# Interface mutations in a minibinder against an AraC-type DNA-binding protein

The target was an AraC-type DNA-binding protein from Actinomycetota.

Target sequence: MREGRGPSPEDENRRLLRARDAIDRDWARPLDVPALAALAYLSPAHFSRRFRQLFGETPHRYLQRRRMERASAWLRDSDVPITRIAFLVGYESLGTFSRTFTSVFGTSPSSYRMAMRGTRSGPPSCVVARWTRPRSRPGTPPRTPPPPESSFG

Starting minibinder sequence: MNVEELNEEQKDIYEDLKWNFEQFKAYQRQKVKEAGYTEEAKREYRIAVRERRKQFEEWLEELEGR

Computed backbone of the complex, before any changes:
């Protein structure tokens, strides 16, 4: 291979950041991995690997975490039925949503809602460990199908 | 597949690719439902899923070989 190294590591990192920004922008829509990988000039398998190396988690895990943050906000700040929240944040199945939520927050969506109604905490995102930890508010969700879970819950 | 032979990084990548494929199928099923299960919609579903399955299998081969 002549230059032998396509885009520089810095260029690749910038493209991976753009891909992550695209996930953040369309977090409730299906993840179009081939399209995201193409932005970085990578195959989907290589894209997933490089994304994991740079950001600490695969694109799917990153998306899952973003969706769970939004679900926690709706559980705290609204009376929207849990079944509807699951679909609004991109899950096709209440079961998958509930298991994923429990693995991330340590409690079921219904129990989380009950606990949060007593506190009315401000920020919704309670990533890992602390279901009462405040966070930030991301953008608005479109509809997406739910992902399979990581099942480490 | 050969999931039991993958290292931890490869397992993470495999699960990521598998999840994407399952999401694609679910999206395609929803399109057929919204179209009213017409024969045209069902045919488009079969074509799209078959093509994506071939791509998924290619990406899995790349994962094992790289």
């Amino acid at each position: 291979m002549r230059e032998g190294r396509g885009p520089s590591p810095e260029d690749e990192n910038r493209r991976l950041l753009r891909a992550r920004d695209a996930i953040d922008r369309d977090w409730a829509r299906p993840l179009d991995v081939p399209a995201l990988a193409a932005l970085a000039y990578l195959s989907p398998a290589h894209f997933s690997r490089r994304f994991r190396q740079l950001f600490g988690e695969t694109p799917h895990r990153y998306l899952q975490r973003r969706r769970m943050e939004r679900a926690s906000a709706w559980l705290r700040d609204s009376d929207v039925p849990i079944t509807r929240i699951a679909f609004l944040v991109g899950y096709e199945s209440l079961g998958t949503f509930s298991r994923t939520f429990t693995s991330v927050f340590g409690t079921s969506p219904s129990s989380y809602r009950m606990a949060m109604r007593g506190t009315r905490s401000g920020p919704p995102s309670c990533v890992v460990a602390r279901w009462t930890r405040p966070r930030s508010r991301p953008g608005t969700p479109p509809r997406t199908p739910p992902p399979p879970e990581s099942s480490f819950g | 597949m050969n999931v039991e032979e993958l290292n931890e990084e490869q397992k993470d990548i495999y699960e990521d690719l598998k999840w994407n494929f399952e999401q694609f199928k679910a999206y395609q099923r929803q399109k057929v439902k919204e179209a009213g299960y017409t024969e045209e919609a069902k045919r488009e579903y079969r074509i799209a899923v078959r093509e994506r399955r071939k791509q998924f299998e290619e990406w899995l081969e790349e994962l094992e070989g790289r």

All structures and effects on binding described here were computed, not measured, and each outcome reflects how a structure prediction model judged the interface.

## The binder's helices and their partners

The first trial introduced D16N into the binder's first helix, where D16 hydrogen-bonded to target S48 and the backbone of H60 and lay against T58 and H60. The variant underperformed the starting design in silico by a wide margin. It could not be placed reliably on the target. Because asparagine is nearly the same size as aspartate, the loss probably reflected the missing charge or altered hydrogen bonding.

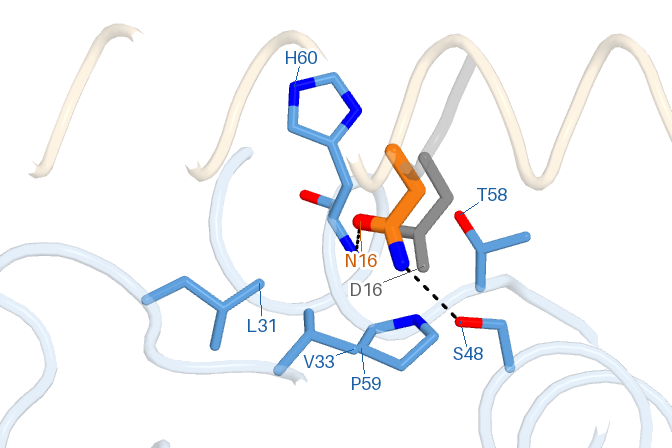
Binder mutation D16N, with the old side chain in gray, the new one in orange, and target residues including S48, T58 and H60 in blue. In every panel, a dashed line is a polar contact in that particular model; only those that persist from model to model count as bonds in the text.

The second trial, I13F+Y27R, replaced an isoleucine that rested on target A45, S48 and R49 and a tyrosine that met target P30. The modelled interaction became much weaker, and no dependable binding arrangement emerged. Phenylalanine may have been too bulky for the site, but its effect could not be separated from that of the arginine.

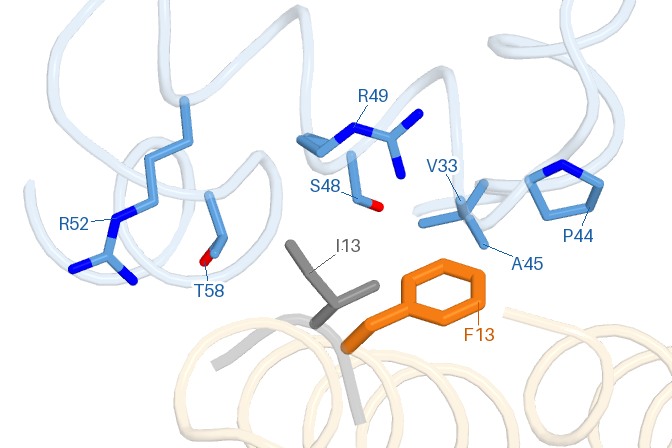
I13F among target residues including A45, S48 and R49.

In W59E+R66Q, the second-helix tryptophan had covered target P34 and P44, whereas the terminal arginine had no consistent partner. The pair underperformed the starting design in silico. E59 retained only P44, Q66 grazed target R49, and the binder shifted, losing contacts made by its E9, D12 and N20. Aromatic rings stack well on prolines, so removing the tryptophan was the likelier cause, although it was not tested alone.

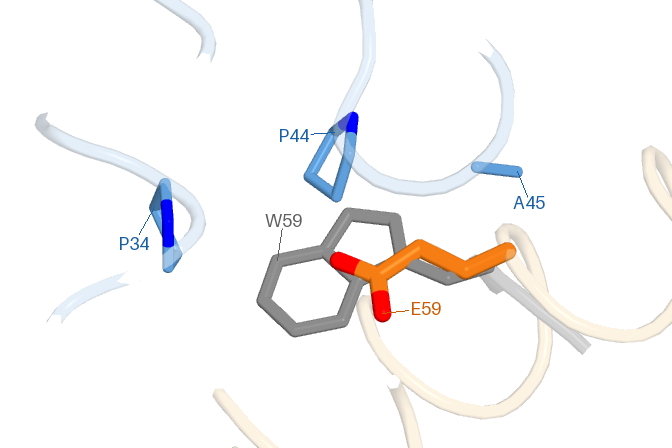
W59E beside target P34, P44 and A45.

L17P altered a first-helix leucine that sat against target P44 and A45. The modelled interaction weakened sharply, leaving no credible placement of the binder. Proline lacks the backbone hydrogen-bond donor that a helix needs, so it probably distorted the helix as well as removing a nonpolar contact.

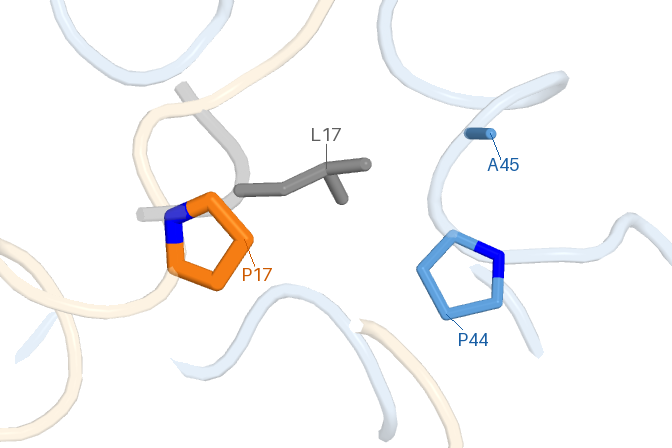
L17P facing target P44 and A45.

Binder N20 hydrogen-bonded to the backbone of target L31 and touched V33, and the next trial shortened it through N20S. This variant outperformed the starting design in silico and became the best design so far, on which the following trials were built. S20 kept the V33 contact without the hydrogen bond, while binder D16 gained contact with target P59. The smaller side chain may have let the helix settle more closely.

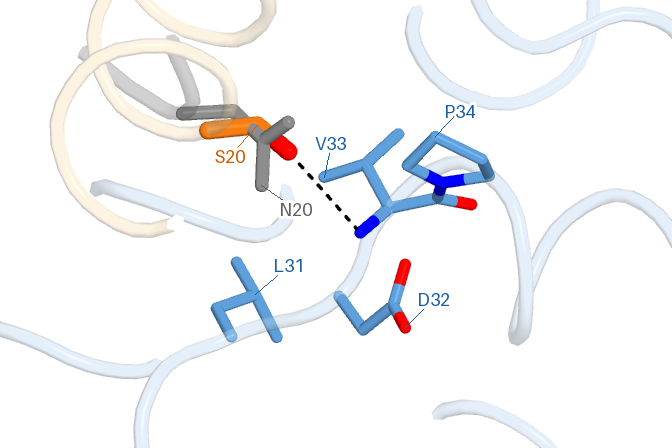
N20S near target L31, D32, V33 and P34.

## The target's arginine patch and other first-helix contacts

E9Y replaced a binder glutamate that lay along target R49 and R52, formed a salt bridge with R49 and hydrogen-bonded to Q53. In silico, the variant greatly underperformed the best design so far. The prediction gave no trustworthy complex, plausibly because a neutral ring could not supply the charge pairing that this basic patch favored.

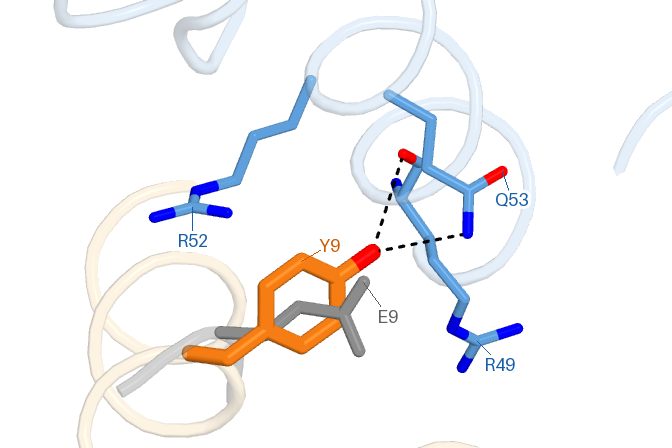
E9Y with target R49, R52 and Q53.

The same glutamate was changed in E9F+E15D, together with binder E15, which only brushed target H60. The modelled interaction got weaker. F9 rested against target R49, R52 and Q53, binder I13 reached R52, and D15 had no stable partner. As with tyrosine, an aromatic ring seemed a poor substitute for the acid, though E15D may have contributed. The contacts did not explain why this loss was milder.

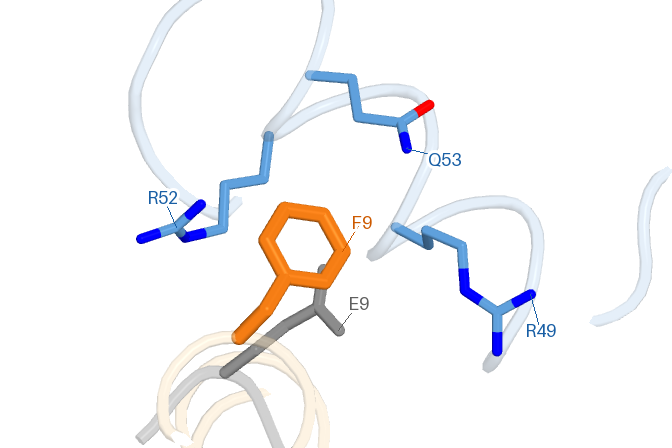
E9F alongside target R49, R52 and Q53.

Farther along the helix, Q23M changed a glutamine that made only glancing contact with target P30 and L31. The variant performed about as well in silico as the best design so far and was not retained. Methionine met both residues more fully, but the added nonpolar contact apparently counted for little.

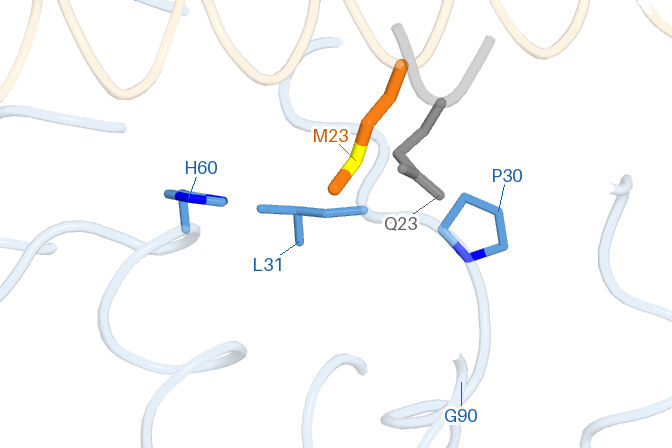
Q23M near target residues including P30, L31 and H60.

D12E lengthened a binder aspartate that both lay against target R52 and formed a salt bridge with it. The result was a weaker modelled interaction. E12 kept the bridge but not the close fit. Binder E9 lost its packing against target R49 and its bond to Q53, and binder D16 left target P59, although the backbone of binder L63 gained a bond to R49. The longer acid may have nudged the helix out of position.

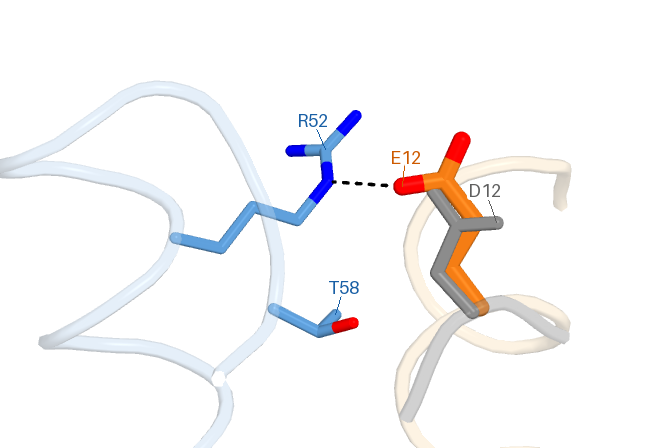
D12E beside target R52 and T58.

D12Q next put a neutral amide in place of the aspartate paired with target R52. This variant underperformed heavily in silico, with no well-defined position on the target. Since glutamine resembles glutamate in size, the larger loss suggested that charge mattered in addition to length.

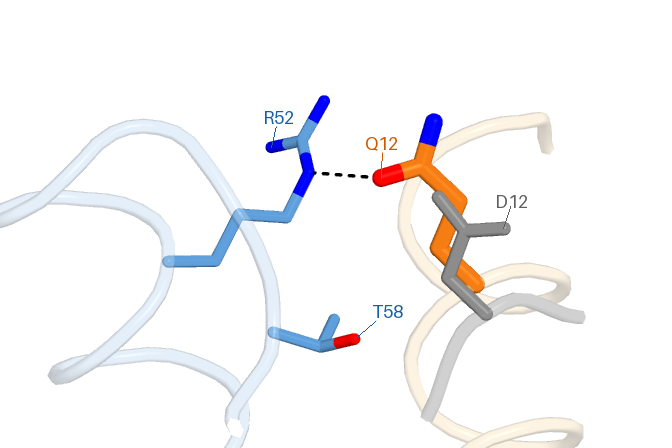
D12Q with target R52 and T58.

With D12S, the same partner of target R52 became a small, uncharged serine. The modelled interaction was again far weaker than that of the best design so far. S12 scarcely reached target R52 and T58, and a new hydrogen bond from binder E62 to target H46 did not compensate. A short polar side chain thus seemed insufficient without the negative charge.

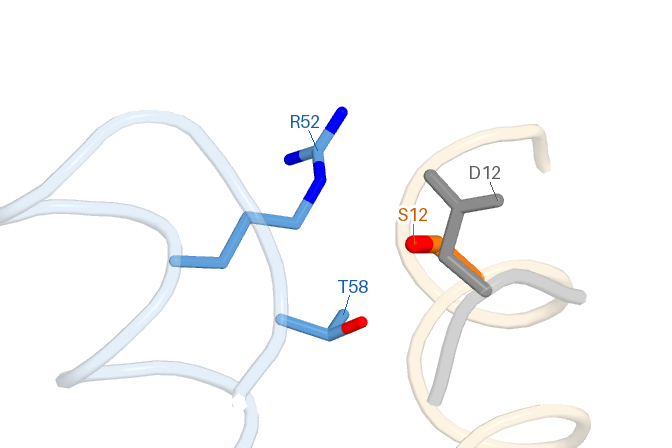
D12S facing target R52 and T58.

## The flanks of the interface and the acidic pair

On the second helix, E62V removed a glutamate that hydrogen-bonded to target S43 and touched A45. The mutation underperformed in silico. Valine made no lasting contact with the target, presumably because its side chain was too short and could not accept a hydrogen bond from the serine.

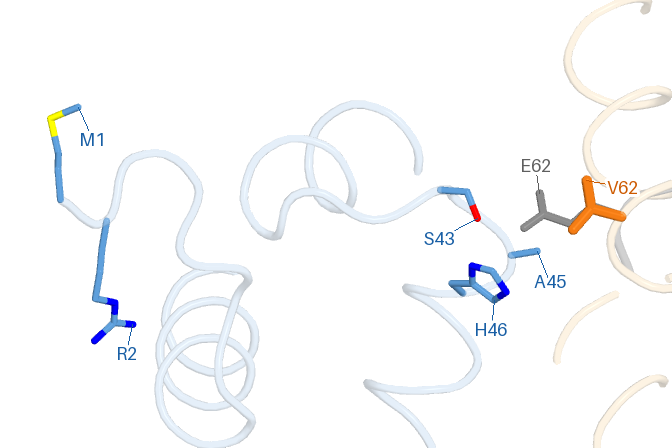
E62V near target residues including S43, A45 and H46.

W19Q+A26H changed two first-helix residues. W19 had contacted target L31, H60 and L63 and hydrogen-bonded to H60, while A26 had just skimmed target E92. The modelled interaction got stronger, and both mutations were carried forward with N20S. Q19 touched only H60, H26 lay against E92 and hydrogen-bonded to it, and binder D16 formed additional hydrogen bonds to H60. Histidine may have supplied a useful polar anchor, or glutamine may have given H60 room to engage D16, but neither mutation was tested alone.

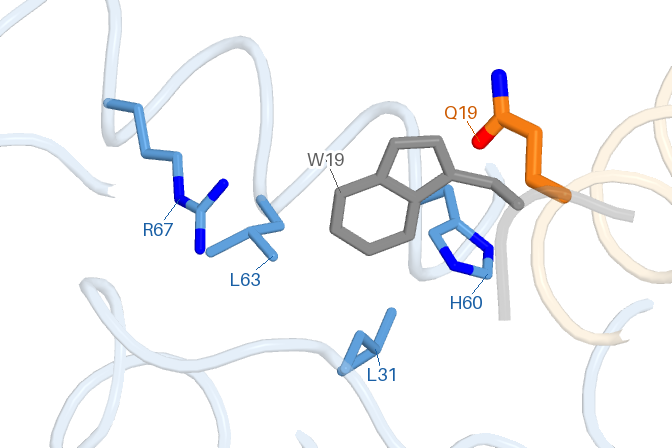
W19Q among target L31, H60, L63 and R67.

E9D+D12F returned to the binder's acidic pair. E9 had engaged target R49, R52 and Q53, and D12 by now formed salt bridges with target R52 and R61. The variant markedly underperformed the best design so far in silico. D9 bridged to R52 and F12 leaned on it, but their other partners were lost, as was the contact between binder D16 and target P59. Losing the charge at position 12 was a likely cause, given the earlier trials, though shortening E9 could also have contributed.

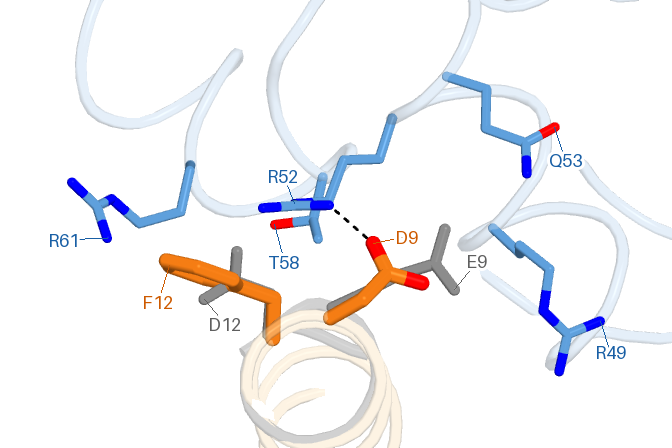
E9D+D12F with target R49, R52, Q53, T58 and R61.

## The binder's C-terminus and the surface around target H60

R66F replaced the binder's terminal arginine, which lay outside the helices and had no persistent contact with the target. The modelled interaction became much stronger, making this the best design so far. F66 settled against target A45, H46 and R49, although binder E9 lost its packing on R49. The ring probably suited the surface formed by alanine, histidine and the arginine stem, and removing a positive charge near R49 may also have helped.

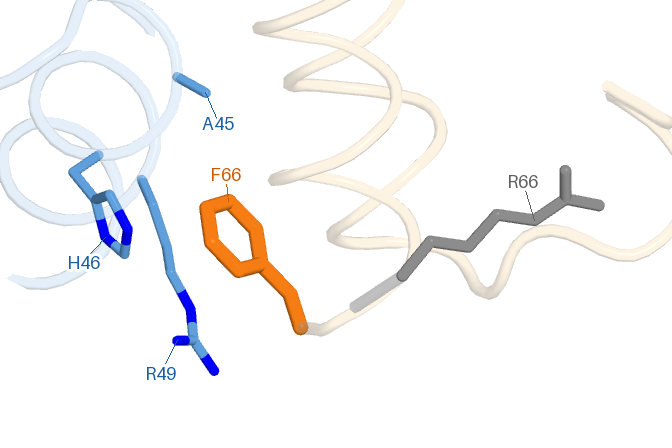
R66F beside target A45, H46 and R49, with the old binder superimposed on the new pose.

D16N was then tried in this new background, where D16 hydrogen-bonded to target S48 and H60 and fitted against S48, T58, P59 and H60. It underperformed severely in silico. N16 kept the bonds to S48 and the H60 backbone and still touched T58, but its other contacts disappeared, along with the bond from binder E9 to target Q53. Even with added contacts elsewhere, the site appeared to need a carboxylate, which accepts hydrogen bonds through both oxygens.

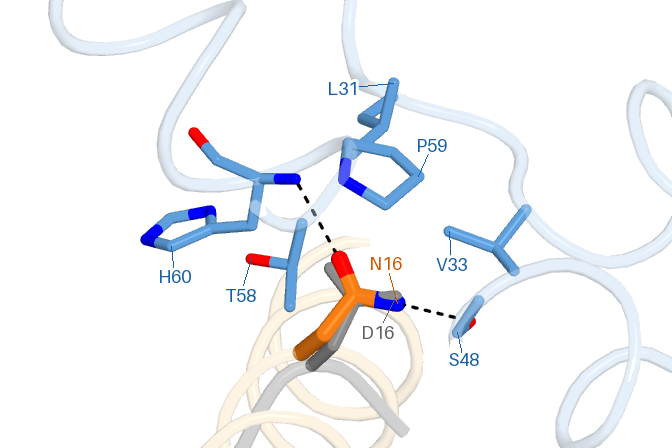
D16N among target residues including S48, T58, P59 and H60.

In Q23M+Y27M, the glutamine being replaced now hydrogen-bonded to target H60, while the tyrosine no longer had a regular partner. The modelled interaction was essentially unchanged, and neither mutation was kept. M23 rested on target P30, which M27 touched only lightly. Trading a polar contact for a nonpolar one seemed roughly neutral here, in keeping with the earlier Q23M trial.

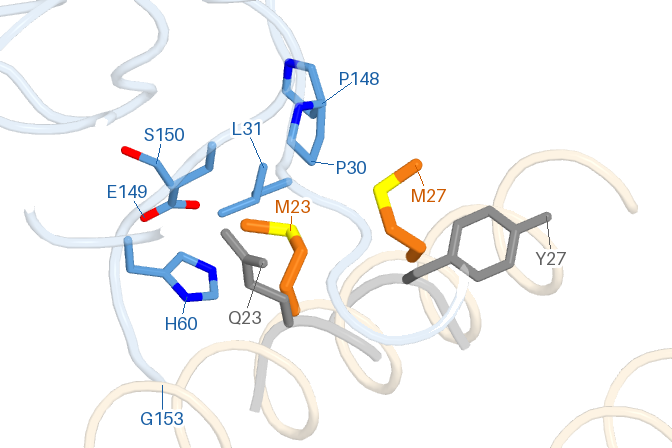
Q23M+Y27M near target residues including P30, L31 and H60.

F66T exchanged the terminal ring, which covered target A45, H46 and R49, for a small polar side chain. The variant underperformed the best design so far in silico. T66 made only marginal contact with R49, and binder E9 lost its salt bridge to that residue. Because threonine is also uncharged, the benefit of phenylalanine probably came at least partly from the ring itself.

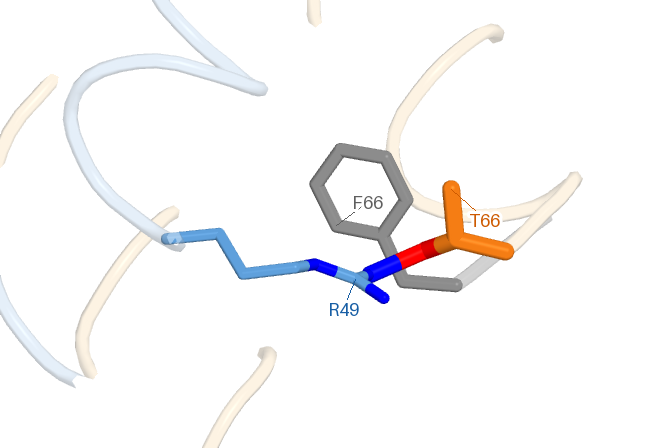
F66T beside target R49, with the old binder superimposed on the new pose.

## The interface as a whole

The best design overall carried W19Q+N20S+A26H+R66F. It far outperformed the starting design in silico, and its interface was predicted with confidence.

Final sequence: MNVEELNEEQKDIYEDLKQSFEQFKHYQRQKVKEAGYTEEAKREYRIAVRERRKQFEEWLEELEGF

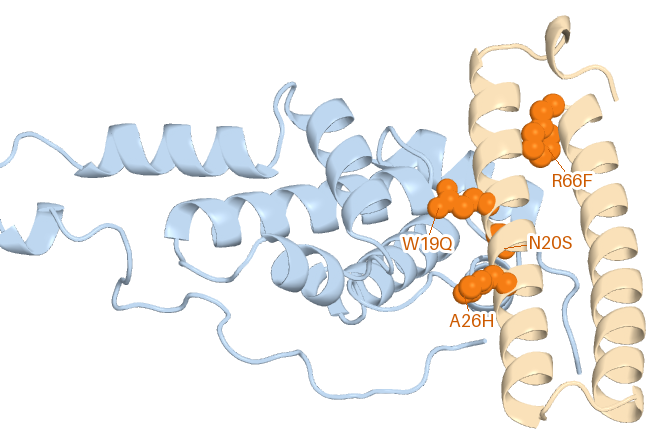
The final complex, with the target in pale blue, the binder in pale orange and the side chains that differ from the start as orange spheres.

The predictions favored a binder whose first helix presented a row of acids: glutamate at position 9 for target R49 and Q53, aspartate at 12 for R52, and aspartate at 16 for S48 and H60. Beside them, the binder's aliphatic I13 met target S48 and R49, and its L17 met P44 and A45. A small serine was preferred at position 20, against target V33. Glutamine at 19 and histidine at 26, facing target H60 and E92, were favored as a pair.

At the binder's other end, the preferred designs had tryptophan at 59 over target P34 and P44, glutamate at 62 reaching S43, and phenylalanine at 66 on A45, H46 and R49. The evidence for binder I13 and W59 came only from paired mutations, and methionine at 23 and 27 was tolerated without gain. The predictions disfavored neutralizing the interface acids, lengthening the one at position 12, placing proline within the first helix, and exchanging the terminal ring for a small polar residue.